Point mutations in a minibinder against ribosomal protein bS6

The starting design was an 89-residue minibinder modelled against the small ribosomal subunit protein bS6 from Clostridia.

Target sequence: MRNYEVVFVIRPDLEAEATTAVVEKFTQLITDQGGQVTRVDQWGKKRMAYEVRKYREGYYVLVEFKGTPAVAQELERVLKISDDVIRYLITRLEEEAS

Starting binder: QFDESDFEEIATSDDETFNREYNRPDAKVDGYTDMMGIAIKAKGIDYVLPLFADGDNPRILAYNLKSKKLFQYKGEATASVWMELAKEQ

Computed backbone of the complex, before any changes:
């Protein structure tokens, strides 16, 4: 079990209910794969550094979770193919120094 | 809240080099080893803040679009910290 963070950026032209559904889809996916969601932080709409898929802004979400590498791999696979997610990044945190 | 003093200056660059090396906008790249940038304005100055997810050692940079100086965050570089740094002030 490792600590992970995922940031994903949802297309900004979805209504609030659809945006919430996307967030819940991915938090549920983590849980379904045996991971443990420890934090969900919905940042909201922010200006991106560059245009991505013709968008200049996106809806930023941070999810912290514990899981195996397999959980992170499945999360990445589904994020990559989701039409509603325009960018994502999964980080695996270092184990704490003693 | 972003403060340039929390960062260590590591280089002077230019926009082309910075974007090629540290701020890749192409979302088709493999996400595990990718980076993600966010644009902010702090004290009237525009910055781009890349978050790297290169293996087990994430890094946060800041690129000052006026001075062309590149900085690295001195503290613990997590996505949570990166999002807090990117809060508008």
């Amino acid at each position: 079990m490792r600590n992970y963070e995922v940031v994903f950026v949802i297309r900004p032209d979805l209504e609030a209910e659809a945006t919430t559904a996307v967030v819940e889809k991915f938090t549920q996916l983590i849980t379904d794969q045996g991971g443990q969601v420890t934090r969900v932080d919905q940042w909201g709409k922010k200006r991106m550094a560059y245009e991505v898929r013709k968008y200049r802004e996106g809806y930023y979400v941070l999810v912290e979770f514990k899981g195996t590498p397999a959980v992170a791999q499945e999360l990445e696979r589904v994020l990559k193919i989701s039409d509603d997610v325009i960018r994502y990044l999964i980080t695996r945190l270092e184990e704490e120094a003693s | 809240q972003f403060d340039e003093s929390d960062f260590e200056e590591i280089a002077t660059s230019d926009d082309e080099t910075f974007n090629r090396e540290y701020n890749r906008p192409d979302a088709k790249v493999d996400g595990y080893t990718d980076m993600m940038g966010i644009a902010i304005k702090a004290k009237g100055i525009d910055y781009v803040l890349p978050l790297f997810a290169d293996g087990d050692n994430p890094r946060i940079l800041a690129y000052n679009l006026k001075s062309k100086k590149l900085f690295q965050y001195k503290g613990e570089a997590t996505a949570s910290v990166w999002m807090e740094l990117a809060k508008e002030q």

Every structure and change in binding described here was computed, not measured. The binder lay across the target's beta sheet. Its third strand set Met36 and Ile38 against the sheet and made backbone hydrogen bonds to target Arg47 and Arg87. Its fourth strand covered target Leu89 and Thr91, its second helix reached from target Glu5 to Trp43, and a loop rested on target Tyr50. Each mutation was made on the best design so far, called the working design.

Trial 1 was Met36Asn, in the third strand, where methionine had nestled among target Val7, Val9, Arg87, Tyr88 and Leu89. The mutation was predicted to leave the binder holding the target less tightly. Asn36 kept only Arg87, and the pose shifted. A short polar side chain probably could not fill this largely hydrophobic patch.

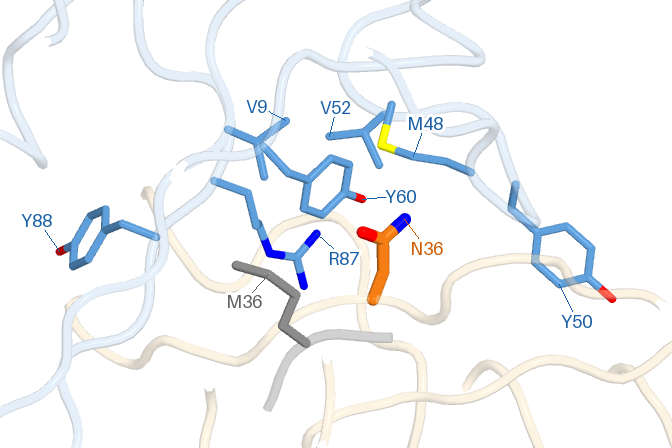
Met36Asn, with the old side chain in gray, the new in orange, and target residues including Val9, Arg87 and Tyr88 in blue. Only one of the repeated predictions is pictured each time, with dashes for its possible hydrogen bonds; the text counts only contacts that most of the models share.

Trial 2 was Tyr32Trp, at a third-strand position without a consistent target contact. In predicted binding, it was neither a gain nor a loss, and tyrosine stayed. Trp32 only grazed target Arg87, so the larger ring apparently had little to engage.

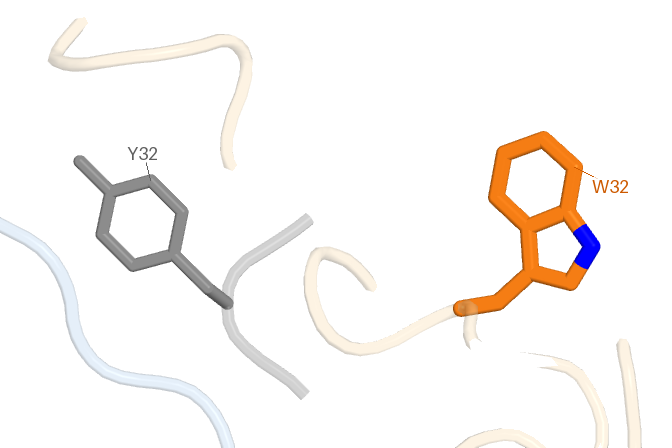
Tyr32Trp, with the old binder overlaid on the new pose and no target residue near enough to draw.

Trial 3, Lys87Glu, changed a loop residue beyond the second helix that had leaned on target Trp43. It left a far weaker predicted binder. The variant could not be placed reliably, so its contacts were unknown. Lysine's long, positively tipped chain may have suited the aromatic ring, whereas glutamate added negative charge to a region where binder Glu84 already sat near target Asp41.

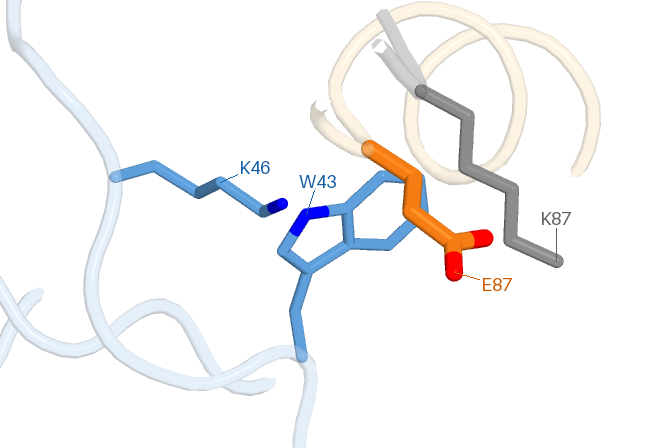
Lys87Glu laid onto the earlier pose, beside target Trp43 and Lys46.

Trial 4, Thr78Tyr, altered the loop just before the second helix, where threonine had touched target Leu93. Its computed effect was to reduce binding greatly. No dependable pose emerged, leaving it a guess that the ring was too bulky for the spot.

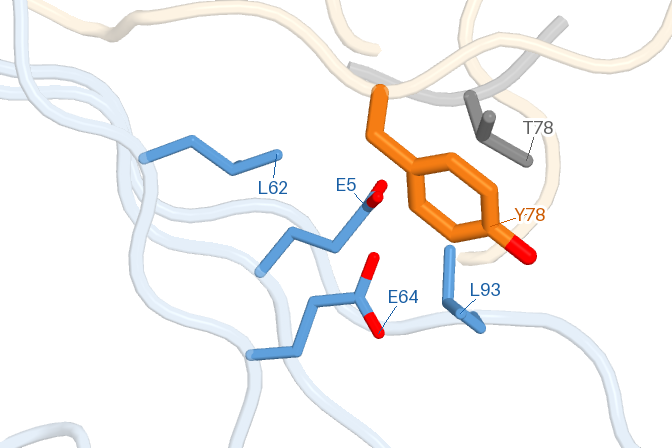
Thr78Tyr laid onto the earlier pose, with target Glu5, Leu62, Glu64 and Leu93.

Trial 5 was Ala79Val, in the second helix. Alanine had sat against target Glu5 and hydrogen-bonded to it through the backbone. The variant was expected to bind less tightly. Val79 kept those contacts and added target Val7, Leu62 and Thr91, but binder Trp82 lost Val7. The branched side chain, also less favorable in a helix, may have crowded a space better suited to alanine.

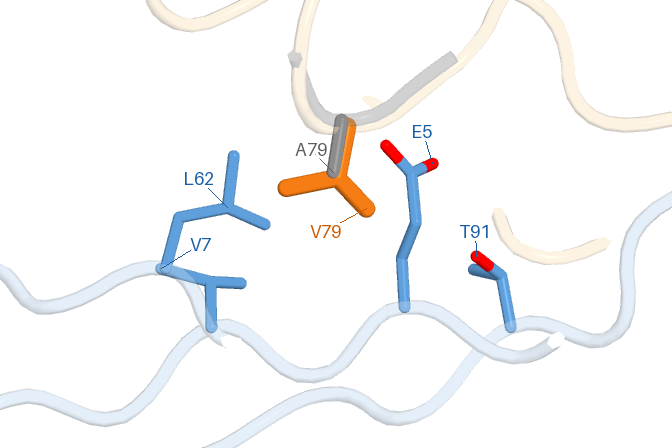
Ala79Val among target Glu5, Val7, Leu62 and Thr91.

Trial 6, Asn57Leu, replaced a fifth-strand residue that had no regular partner on the target. For modelled binding, it was a step backward. Leu57 brushed target Glu94, and binder Asp56 no longer lay near that like charge. These contacts did not clearly explain the loss.

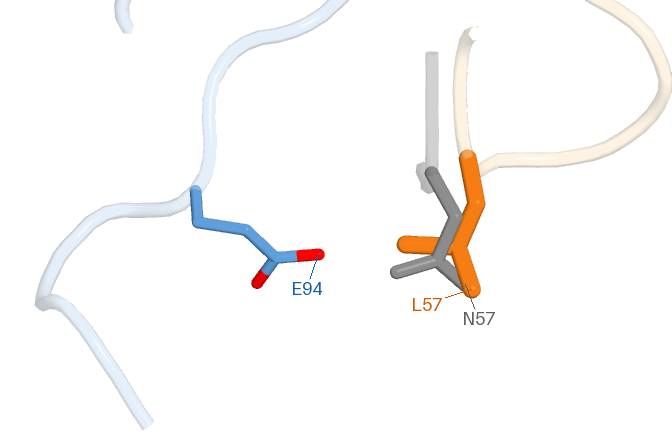
Asn57Leu near target Glu94.

Trial 7 was Asp46Tyr, in the fourth strand, where aspartate had lightly touched target Arg47. The result was a much weaker binder in the prediction, with no trustworthy placement on the target. Losing a negative charge near the arginine or adding bulk could have been responsible.

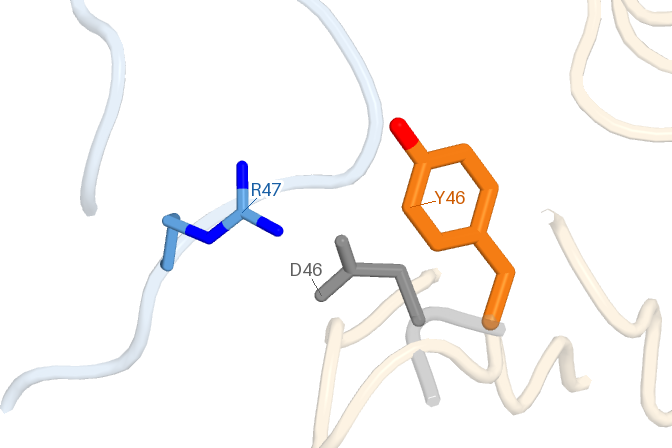
Asp46Tyr laid onto the earlier pose, next to target Arg47.

Trial 8, Leu51His, changed a fourth-strand residue that had rested on target Leu89. It reduced predicted binding. His51 still met Leu89, but binder Ala53 came away from target Leu89 and Thr91, and binder Pro25 from target Tyr50, while other contacts formed. The polar ring was probably a poorer match for the target's leucine.

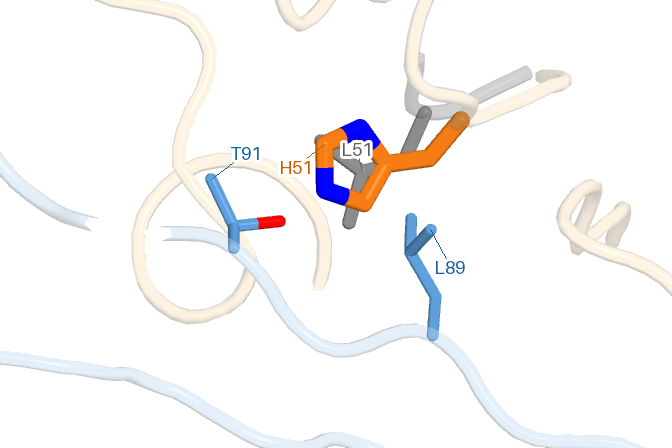
Leu51His with target Leu89 and Thr91.

Trial 9 was Asp34Ser, in the third strand, where aspartate had just reached target Leu89. The model suggested a looser hold on the target. Ser34 made the same faint contact, and binder Ile38 lost target Tyr60. Serine seemed to offer no new interaction in return.

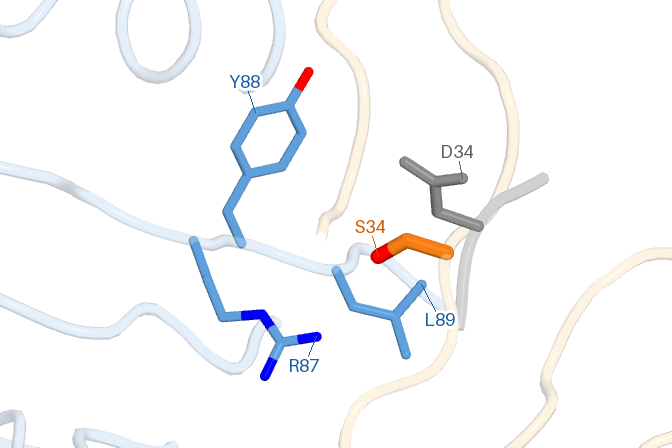
Asp34Ser beside target Arg87, Tyr88 and Leu89.

Trial 10, Asp34Asn, replaced the same aspartate at the edge of target Leu89. In predicted binding it was a large improvement, and it became the working design. Asn34 lay against target Tyr50 and hydrogen-bonded to it, and made a backbone hydrogen bond to target Arg87. Binder Asp26 gained a salt bridge to Arg87, binder Met36 gained a backbone bond to Tyr50, and binder Met35 took over its contact with Leu89. Since serine had also removed the charge, the benefit probably depended on the amide's reach and hydrogen bonding.

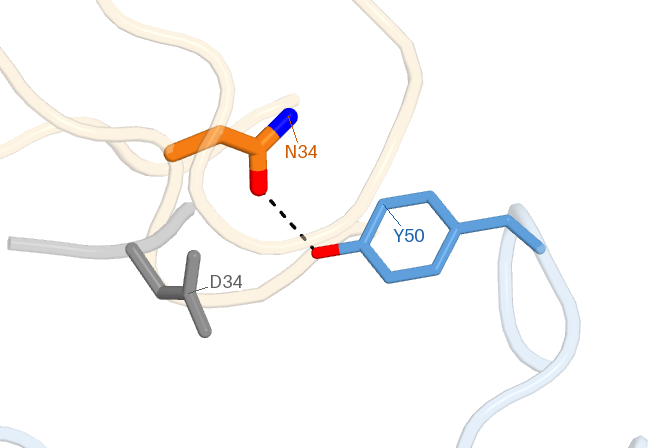
Asp34Asn with target Tyr50, the old binder overlaid on the new pose.

Trial 11 added Ile38Trp to the Asn34 design, in which this third-strand isoleucine touched target Trp43, Lys46 and Tyr60. It left a far weaker modelled binder. Trp38 kept the same neighbors, while binder Ala79 lost its packing against target Glu5. The contacts explained little, though the large ring may have strained the fit.

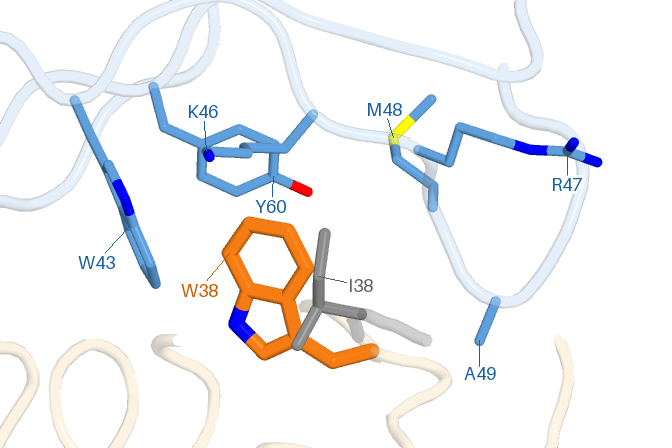
Ile38Trp among target residues including Trp43, Lys46 and Tyr60.

Trial 12, Pro25Ile, changed the loop proline lying on target Tyr50. Its effect was to cut computed binding sharply. Ile25 had no lasting target contact, binder Asn34 lost Tyr50, and the salt bridge from binder Asp26 to target Arg87 disappeared. Proline's rigid ring had likely helped hold this network together.

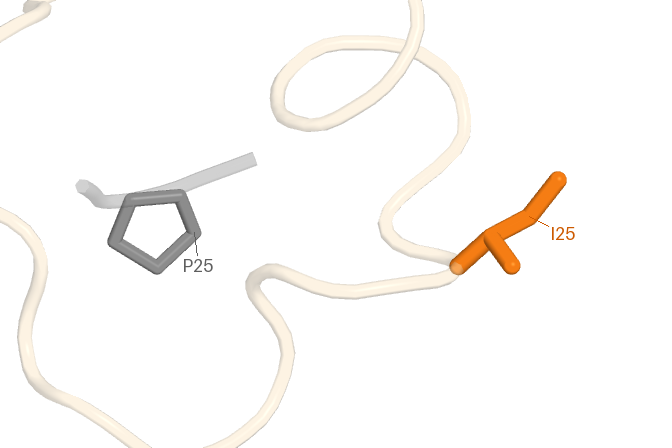
Pro25Ile, with the old binder overlaid on the new pose and no target residue within drawing range.

Trial 13 was Met35Lys, in the third strand. Methionine had covered target Leu89 and made a backbone hydrogen bond to target Arg87. The variant was predicted to bind much less tightly. Lys35 kept the bond but left Leu89, and the links from binder Asp26 to Arg87 and binder Asn34 to target Tyr50 were lost. A positive charge was probably unwelcome beside a leucine and an arginine.

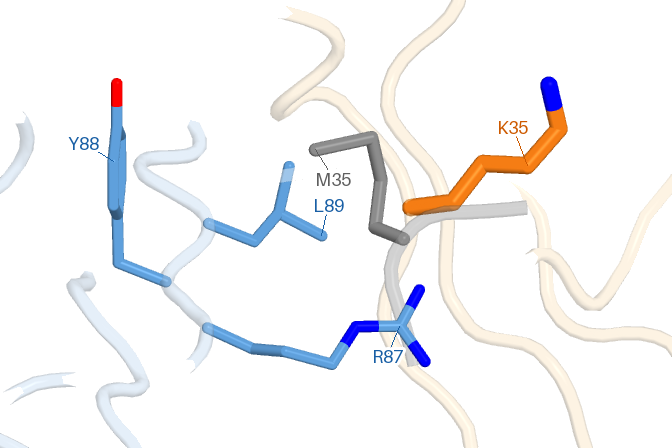
Met35Lys beside target Arg87, Tyr88 and Leu89.

Trial 14, Asn23Ile, replaced a loop residue that had hydrogen-bonded to the backbone of target Ala49. In computed binding, it was a long step backward. Ile23 pressed against target Ala49 and Tyr50, while binder Asn34 lost its packing on Tyr50 and binder Glu84 its salt bridge to target Arg39. Hydrophobic contact apparently could not replace the hydrogen bond.

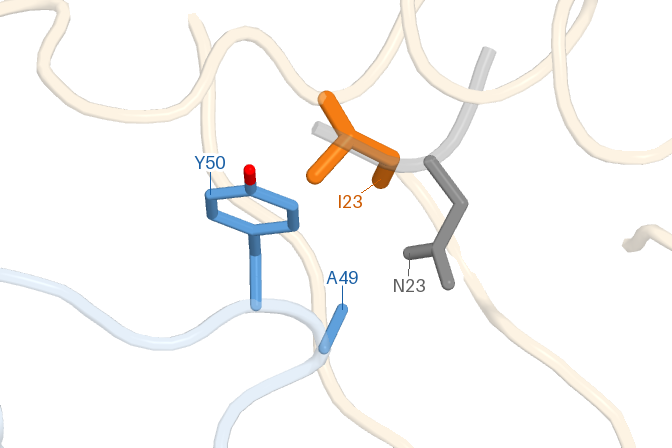
Asn23Ile with target Ala49 and Tyr50.

Trial 15 was Lys66Asn, at a loop position with no stable contact to the target. It gave a weaker predicted binder. Asn66 made no such contact either, and the interface offered no explanation.

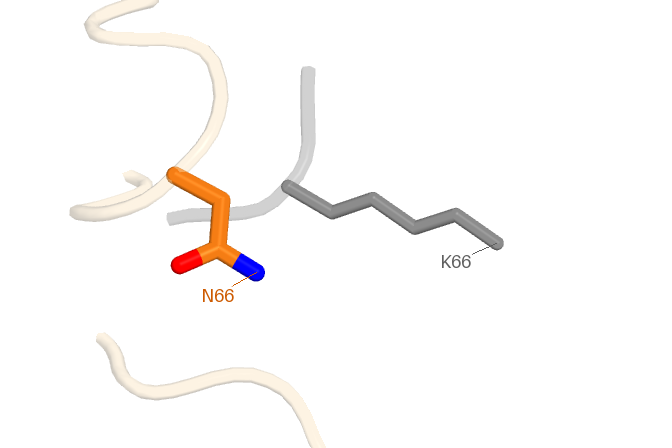
Lys66Asn, with no target residue close enough to show.

Trial 16 was Pro50Glu, in the fourth strand, where proline had no consistent target contact. It improved predicted binding greatly and was kept. Binder Glu50 only skimmed target Tyr50, but binder Gly37 gained a backbone hydrogen bond to that tyrosine, while binder Pro58 left target Thr91. The benefit may have been indirect: proline fits poorly in strands, and removing it could have let the neighboring backbone settle.

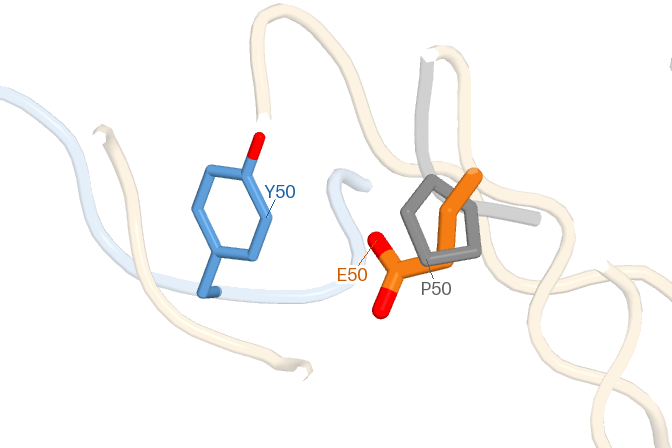
Pro50Glu near target Tyr50.

The best design overall was Asp34Asn/Pro50Glu, which had a confidently modelled interface and was predicted to bind far better than the start.

Final binder: QFDESDFEEIATSDDETFNREYNRPDAKVDGYTNMMGIAIKAKGIDYVLELFADGDNPRILAYNLKSKKLFQYKGEATASVWMELAKEQ

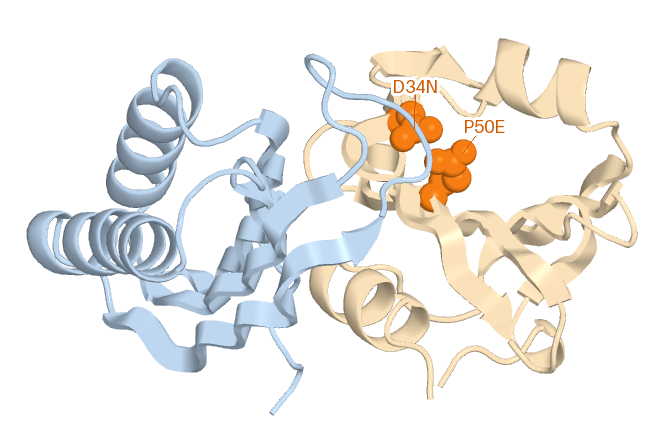
The final complex, with the target in pale blue, the binder in pale orange, and the Asp34Asn/Pro50Glu side chains as orange spheres.

The predictions favored a binder that covered the target's sheet with well-fitted hydrophobic side chains: Met36 on target Val7, Val9 and Tyr88, Met35 and Leu51 on target Leu89, and the medium-sized Ile38 by target Trp43 and Tyr60. In and around the binder's second helix, they preferred compact Thr78 and Ala79 near target Glu5, and a positive Lys87, which in the final design touched target Trp43 and paired with target Asp41. Binder Trp82 and Met83 also covered this surface but were never varied.

Around target Ala49, Tyr50 and Arg87, the predictions favored a polar network, with binder amides at 23 and 34, proline at 25, a salt bridge from Asp26, and glutamate over proline at 50. They disfavored polar or charged replacements at binder positions 35, 36 and 51, large rings at 38, 46 and 78, a negative charge at 87, and trading the hydrogen bond at 23 for hydrophobic contact.